# Mutating a minibinder against a sigma-70 region 4 protein

The target is an RNA polymerase sigma-70 region 4 domain-containing protein from Prevotella.

Target sequence: MDDLSKELQDFLISMGKDEKRFGERLTGYTRQIINMLYSTDAQILEEYYGLFGQEPHRLDDLAHRYKVSPEIMQQGIEACLRKIAVSPEWQQIKPLTKLKAIRIK

Starting minibinder: SEDELEDALVQKIGRQLVAAFPKIVAMMKEVKENGVDPSPAIELIESQIKYLQKLYKRYKNNERYKNFVEFLIFRLDVYRRWAAKLKAMQQ

Structure prediction before any mutation:
Amino acid sequence: MDDLSKELQDFLISMGKDEKRFGERLTGYTRQIINMLYSTDAQILEEYYGLFGQEPHRLDDLAHRYKVSPEIMQQGIEACLRKIAVSPEWQQIKPLTKLKAIRIK
Amino acid sequence: SEDELEDALVQKIGRQLVAAFPKIVAMMKEVKENGVDPSPAIELIESQIKYLQKLYKRYKNNERYKNFVEFLIFRLDVYRRWAAKLKAMQQ
């Protein structure tokens, strides 16, 4: 997985763990960007990273549910990350993710 | 340098495409929720597709802008799907 896709993945993992950290505007904009994908692909991404009020799903569980091998599921997720990662919207988001890094416990 | 000038142009184009995207999303939302005539949305999307095709031709063989070309392919796919969906609603 390339460096651009890794940065996006780290952001999505962080959002899934603590969505409130990022606020409604950034969260809503992220949903809008994910919705550029085909609806099935968007749903898989949201499930894998636990986005928008759900728990993250294990890769093996997703692969089983969507009737593909874990290798094919992983490849599909990485392809979706790459599509978003090369988009200029991600370049717009990236600095904002750094501004929200500090939280009071 | 010529590379620096082209980099600046690509950055400017990126900002323009970012600005255009939410306008199209808002138009599609109005069509879906309020039954507004889809023709203006289709026209705008078709003009964006033509623009993206020109950009693709300009950059497709330029390794320096490989990521931008991948983005263009993705955005063309998105807008082609959305245009087809809107045209089907005009049936």
């Amino acid at each position: 997985m390339d460096d651009l896709s890794k940065e996006l993945q780290d952001f999505l993992i962080s959002m899934g763990k603590d969505e409130k950290r990022f606020g409604e505007r950034l969260t809503g904009y992220t949903r809008q960007i994910i919705n550029m994908l085909y609806s099935t692909d968007a749903q898989i991404l949201e499930e894998y990273y636990g986005l928008f009020g759900q728990e993250p799903h294990r890769l093996d569980d997703l692969a089983h549910r969507y009737k593909v091998s874990p290798e094919i599921m992983q490849q599909g997720i990485e392809a979706c990350l790459r599509k978003i990662a090369v988009s200029p919207e991600w370049q717009q988001i990236k600095p904002l993710t750094k501004l929200k890094a500090i939280r009071i416990k | 340098s010529e590379d620096e000038l082209e980099d600046a142009l690509v950055q400017k184009i990126g900002r323009q495409l970012v600005a255009a995207f939410p306008k199209i999303v808002a138009m599609m939302k109005e069509v879906k929720e309020n039954g507004v005539d889809p023709s203006p949305a289709i026209e705008l999307i078709e003009s964006q597709i033509k623009y993206l095709q020109k950009l693709y031709k300009r950059y497709k063989n330029n390794e320096r802008y490989k990521n931008f070309v991948e983005f263009l392919i993705f955005r063309l796919d998105v807008y082609r799907r959305w245009a087809a969906k809107l045209k089907a609603m005009q049936q």

Every structure and binding outcome here is a prediction drawn from a modelled interface, not a measurement.

## Charged residues on helix 3

The first mutant puts phenylalanine in place of Arg75, a residue on binder helix 3 that forms a salt bridge with the target's Glu89. Against the reference (the best design so far, here the starting one), the mutation appears highly detrimental to predicted binding. The mutant cannot be placed reliably on the target, plausibly because an aromatic ring offers the carboxylate no opposite charge.

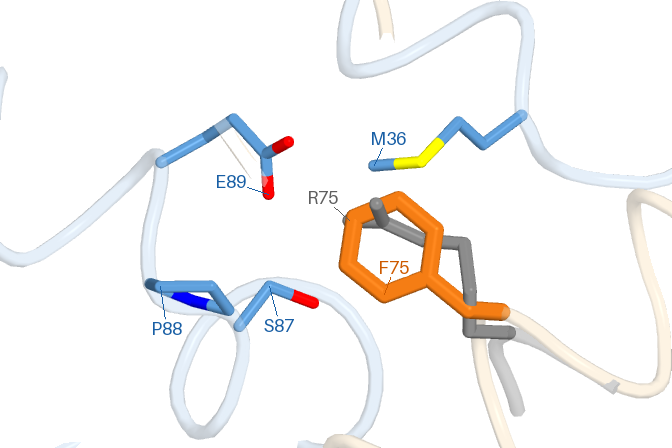
Phenylalanine (orange) in place of Arg75 (gray), overlaid on the reference pose, with target residues Met36, Pro88 and Glu89 in blue. Dashes in these pictures mark polar contacts in a single prediction; some don't hold up in repeat predictions, and the text doesn't count them.

Leucine in place of Arg75 presents a smaller, aliphatic side chain to the target's Glu89. With it, the binder is predicted to bind far less tightly. Again no dependable pose emerges, suggesting that hydrophobic bulk cannot substitute for the salt bridge.

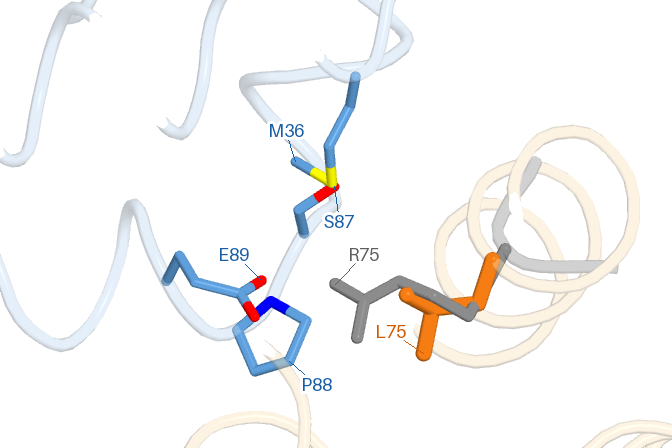
Leucine in place of Arg75, overlaid on the reference pose near target residues Pro88 and Glu89.

Tryptophan in place of Glu70 alters the other salt bridge on helix 3, made with the target's Arg82. Computed affinity stands far below that of the reference. The binding mode becomes uncertain; the lost charge, the bulky indole or both could be responsible.

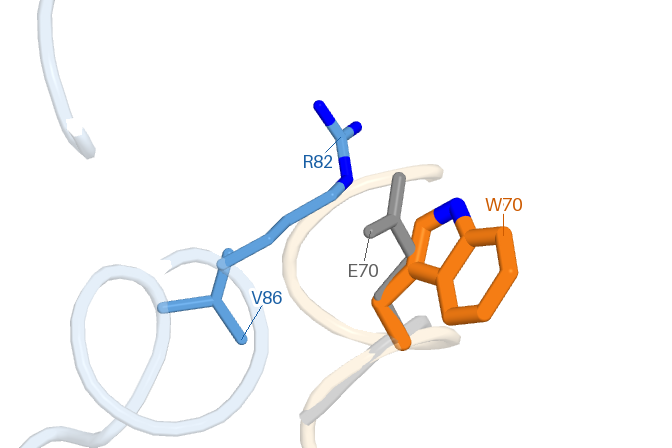
Tryptophan in place of Glu70, with target residues Arg82 and Val86.

## The target surface from Arg82 to Glu89

On binder helix 1, Val18 rests against the target's Pro88 and Glu89. With isoleucine in place of Val18, the modelled binder holds the target much less firmly. Isoleucine keeps both contacts and adds the target's Gln92, so the contacts do not explain the loss. There may be little room for an extra carbon.

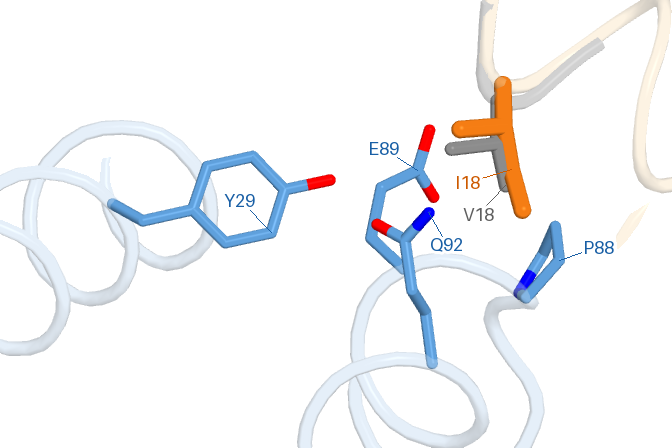
Isoleucine in place of Val18, with target residues Pro88, Glu89 and Gln92.

Next comes phenylalanine in place of Asn67, a helix 3 residue that hydrogen-bonds to the target's Arg82 and touches its Val86. Predicted binding drops. The ring lies against the target's Leu4 and Arg82, while the binder's Glu70 picks up Val86. This new packing apparently does not make up for what the small amide supplies.

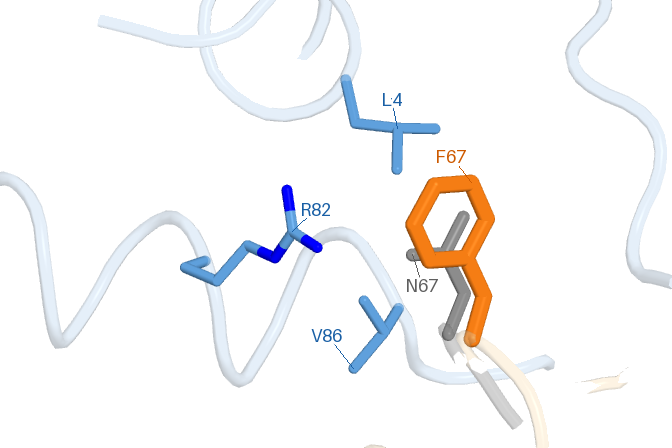
Phenylalanine in place of Asn67, with target residues Leu4, Arg82 and Val86.

Tyrosine in place of Glu70 exchanges the acidic partner of the target's Arg82 for a polar aromatic ring. The mutation appears strongly detrimental to computed binding. Tyrosine meets the target's Arg82, Lys83 and Val86, but the salt bridge is gone, as is the hydrogen bond from the binder's Asn67. Together with the tryptophan result, this suggests that the basic patch prefers a negative charge to a large ring.

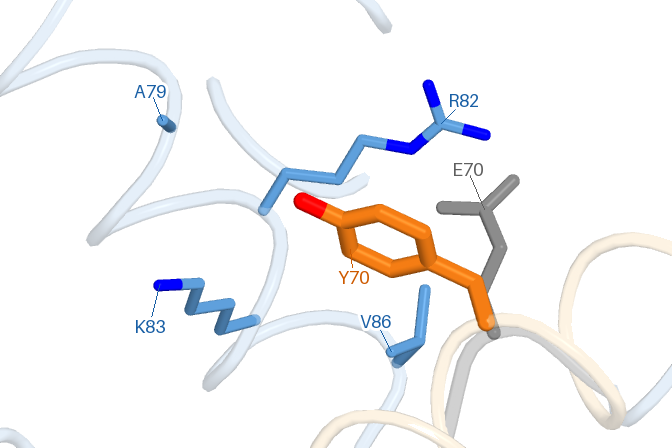
Tyrosine in place of Glu70, with target residues Arg82, Lys83 and Val86.

Phe71, on binder helix 3, covers the target's Val86, Ser87 and Pro88. With alanine in place of Phe71, the binder is predicted to bind more tightly, and this mutant becomes the reference. Alanine retains only the Val86 contact. The ring may have crowded the surface, with a methyl group letting the helix settle more comfortably, though the contacts alone do not show this.

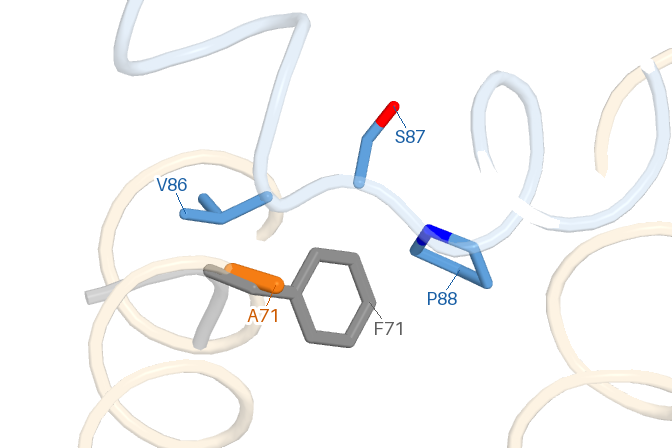
Alanine in place of Phe71, with target residues Val86, Ser87 and Pro88.

With Ala71 carried forward, leucine in place of Asn67 changes the side chain that hydrogen-bonds to the target's Arg82 and leans on its Val86. Expected affinity stands about level with that of the reference. Leucine only grazes those residues, while the binder's Glu70 gains packing against both. The hydrogen bond thus seems dispensable here, and the earlier phenylalanine may have suffered from its size, although that mutant also still carried Phe71.

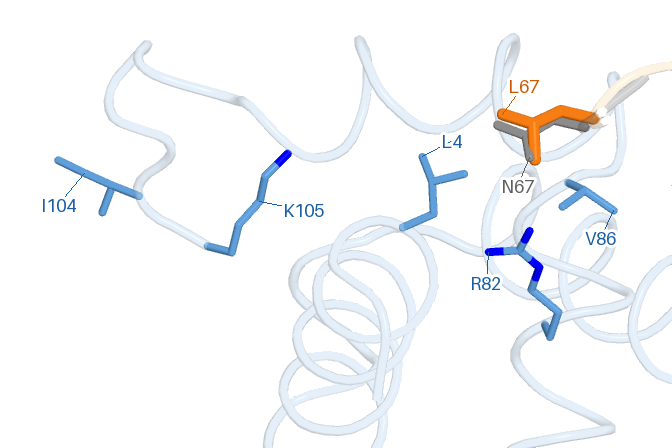
Leucine in place of Asn67, with target residues Leu4, Arg82 and Val86.

Neighbouring Lys66 on the binder makes no lasting contact with the target. With phenylalanine in place of Lys66, the modelled binder holds on about as firmly. The ring brushes the target's Arg82, and the binder's Val18 gains contact with the target's Gln92. Position 66 is probably too peripheral to contribute much, and lysine stays.

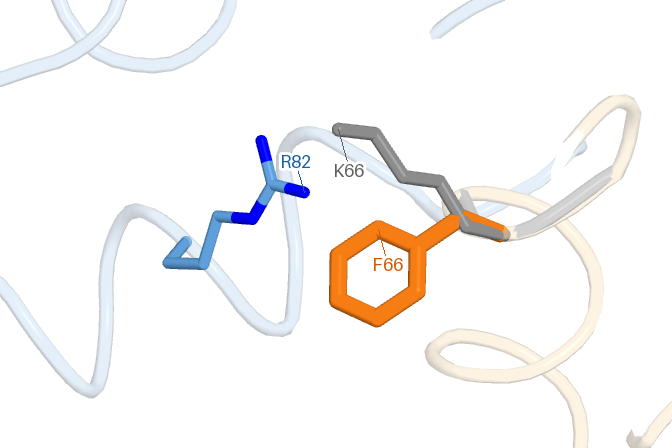
Phenylalanine in place of Lys66, with target residue Arg82.

## Along helix 1

Glutamate in place of Gln11 adds a negative charge at a helix 1 position with no persistent target contact. Predicted binding stays roughly level. Glutamate finds no steady partner either, which likely explains why the charge makes so little difference.

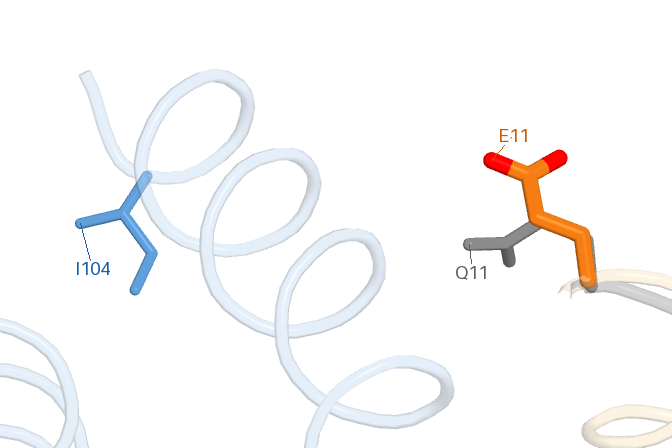
Glutamate in place of Gln11, with target residue Ile104.

Alanine in place of Phe21 removes a binder ring that lies against the target's Gln32 and Met36. The mutation appears inconsequential for computed binding, and the reference keeps phenylalanine. Alanine makes only a glancing contact with the target's Glu89. Despite its packing, the ring seems to add little net benefit in this design.

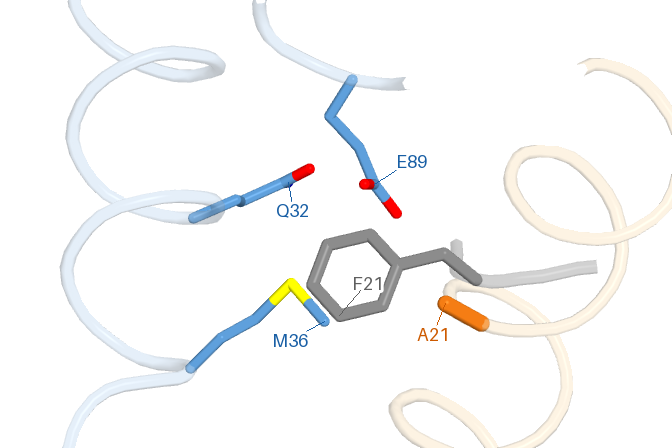
Alanine in place of Phe21, with target residues Gln32, Met36 and Glu89.

The binder's Pro22 has no steady partner on the target. With lysine in place of Pro22, the binder is expected to bind more tightly, making this mutant the new reference. Lysine lies against the target's Tyr29, which the binder's Phe21 now also reaches. That packing may help, and so may the backbone change: proline lacks the amide hydrogen used in helical hydrogen bonds, whereas lysine fits readily into a helix.

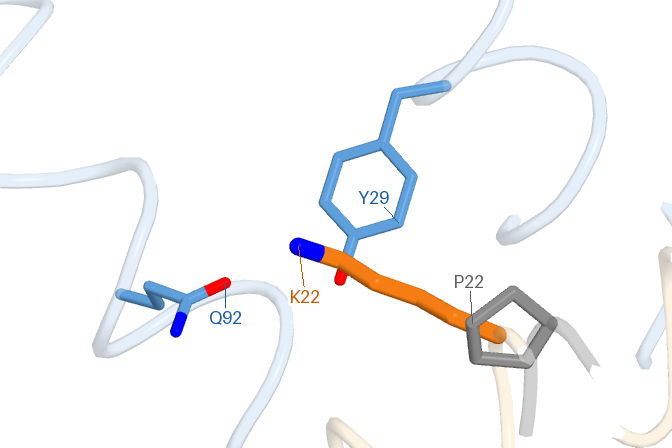
Lysine in place of Pro22, with target residues Tyr29 and Gln92.

The reference now carries Ala71 and Lys22. Glutamate in place of Lys22 reverses the charge resting against the target's Tyr29. Predicted affinity stands about level with that of the reference, so lysine remains. Glutamate both packs against Tyr29 and hydrogen-bonds to it, while the binder's Phe21 loses the target's Tyr29 and Ile33. Since either charge serves, the earlier gain probably comes from removing proline, reaching Tyr29 or both.

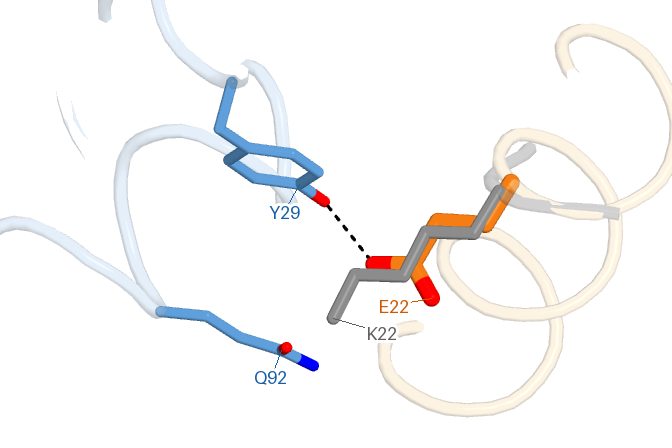
Glutamate in place of Lys22, with target residues Tyr29 and Gln92.

Leucine in place of Val18 lengthens the side chain facing the target's Pro88 and Glu89 and moves its branch outward. The modelled binder holds the target less firmly. Leucine keeps Glu89 but trades Pro88 for the target's Gln92, and the binder's Phe21 loses the target's Tyr29, Gln32 and Ile33. The longer side chain may be nudging helix 1 out of position.

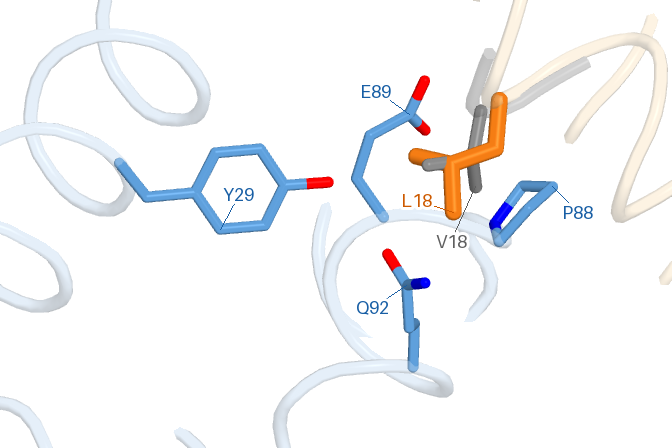
Leucine in place of Val18, with target residues Tyr29, Pro88, Glu89 and Gln92.

Lysine in place of Val18 brings a flexible, positive side chain to the same site beside the target's Pro88 and Glu89. Computed binding drops. Lysine forms no salt bridge with Glu89 and instead lies against the target's Tyr29 and Gln92. The backbone of the binder's Gly14 gains a hydrogen bond to Gln92, while its Phe21 loses the target's Ile33. Isoleucine, leucine and lysine are all larger than valine, which points to a size limit.

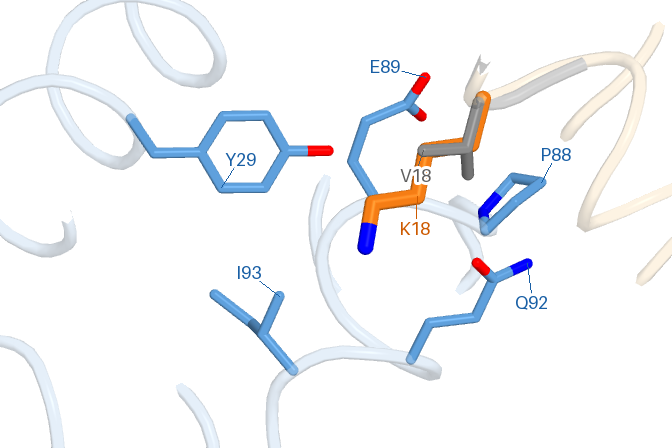
Lysine in place of Val18, with target residues Tyr29, Pro88, Glu89 and Gln92.

## The salt bridges to the target's Glu89 and Arg82

In the reference, the binder's Arg75 pairs with the target's Glu89 and also rests on its Pro88. Glutamate in place of Arg75 appears severely detrimental to predicted binding. No trustworthy pose results. The two carboxylates would probably repel each other, but since neutral replacements also fare badly, losing arginine's charge pairing may be explanation enough.

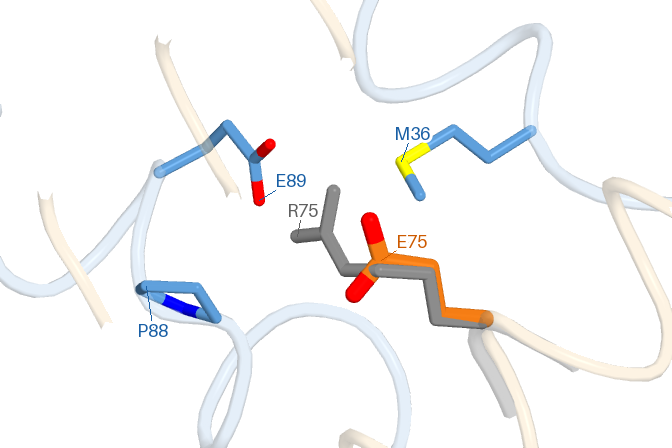
Glutamate in place of Arg75, overlaid on the reference pose near target residues Met36, Pro88 and Glu89.

Aspartate in place of Glu70 shortens the side chain paired with the target's Arg82 by one methylene. With it, the binder is predicted to bind about as tightly, and the reference is unchanged. Aspartate preserves the salt bridge, though the binder's Phe21 loses touch with the target's Ile33. Set beside the aromatic mutants, this suggests that charge matters more than exact reach at position 70.

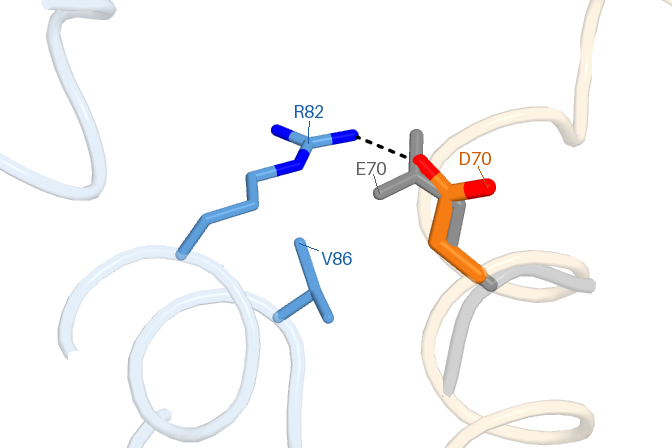
Aspartate in place of Glu70, with target residues Arg82 and Val86.

## The whole interface

The best design overall carries alanine in place of Phe71 and lysine in place of Pro22. Its interface is modelled with confidence, and its predicted binding is far better than that of the starting design.

Final sequence: SEDELEDALVQKIGRQLVAAFKKIVAMMKEVKENGVDPSPAIELIESQIKYLQKLYKRYKNNERYKNFVEALIFRLDVYRRWAAKLKAMQQ

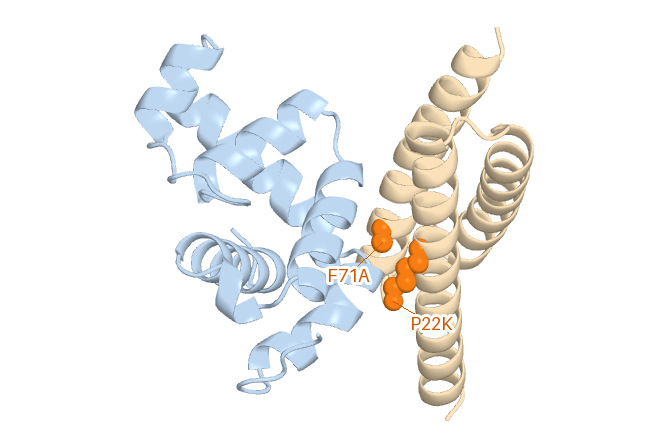
The final complex, with the target in pale blue, the binder in pale orange and the mutated binder side chains Lys22 and Ala71 as orange spheres.

The predictions favor a binder whose helix 3 matches the target's charges: arginine at position 75 for the target's Glu89, and glutamate or aspartate at 70 for its Arg82. Between them, at 71, a small alanine beside the target's Val86 is preferred to phenylalanine. The binder's Phe74, Val78, Arg81 and Trp82 gather around the target's Met36, but no mutant tests their importance.

On binder helix 1, the predictions favor a compact valine at 18 and, at 22, a helix-compatible residue of either charge that reaches the target's Tyr29. Binder positions 11, 21 and 66 tolerate the replacements tried, and 67 accepts asparagine or leucine. The changes to avoid are hydrophobic or acidic residues at 75, aromatic rings at 67 or 70, and larger side chains at 18, even when they bring new contacts.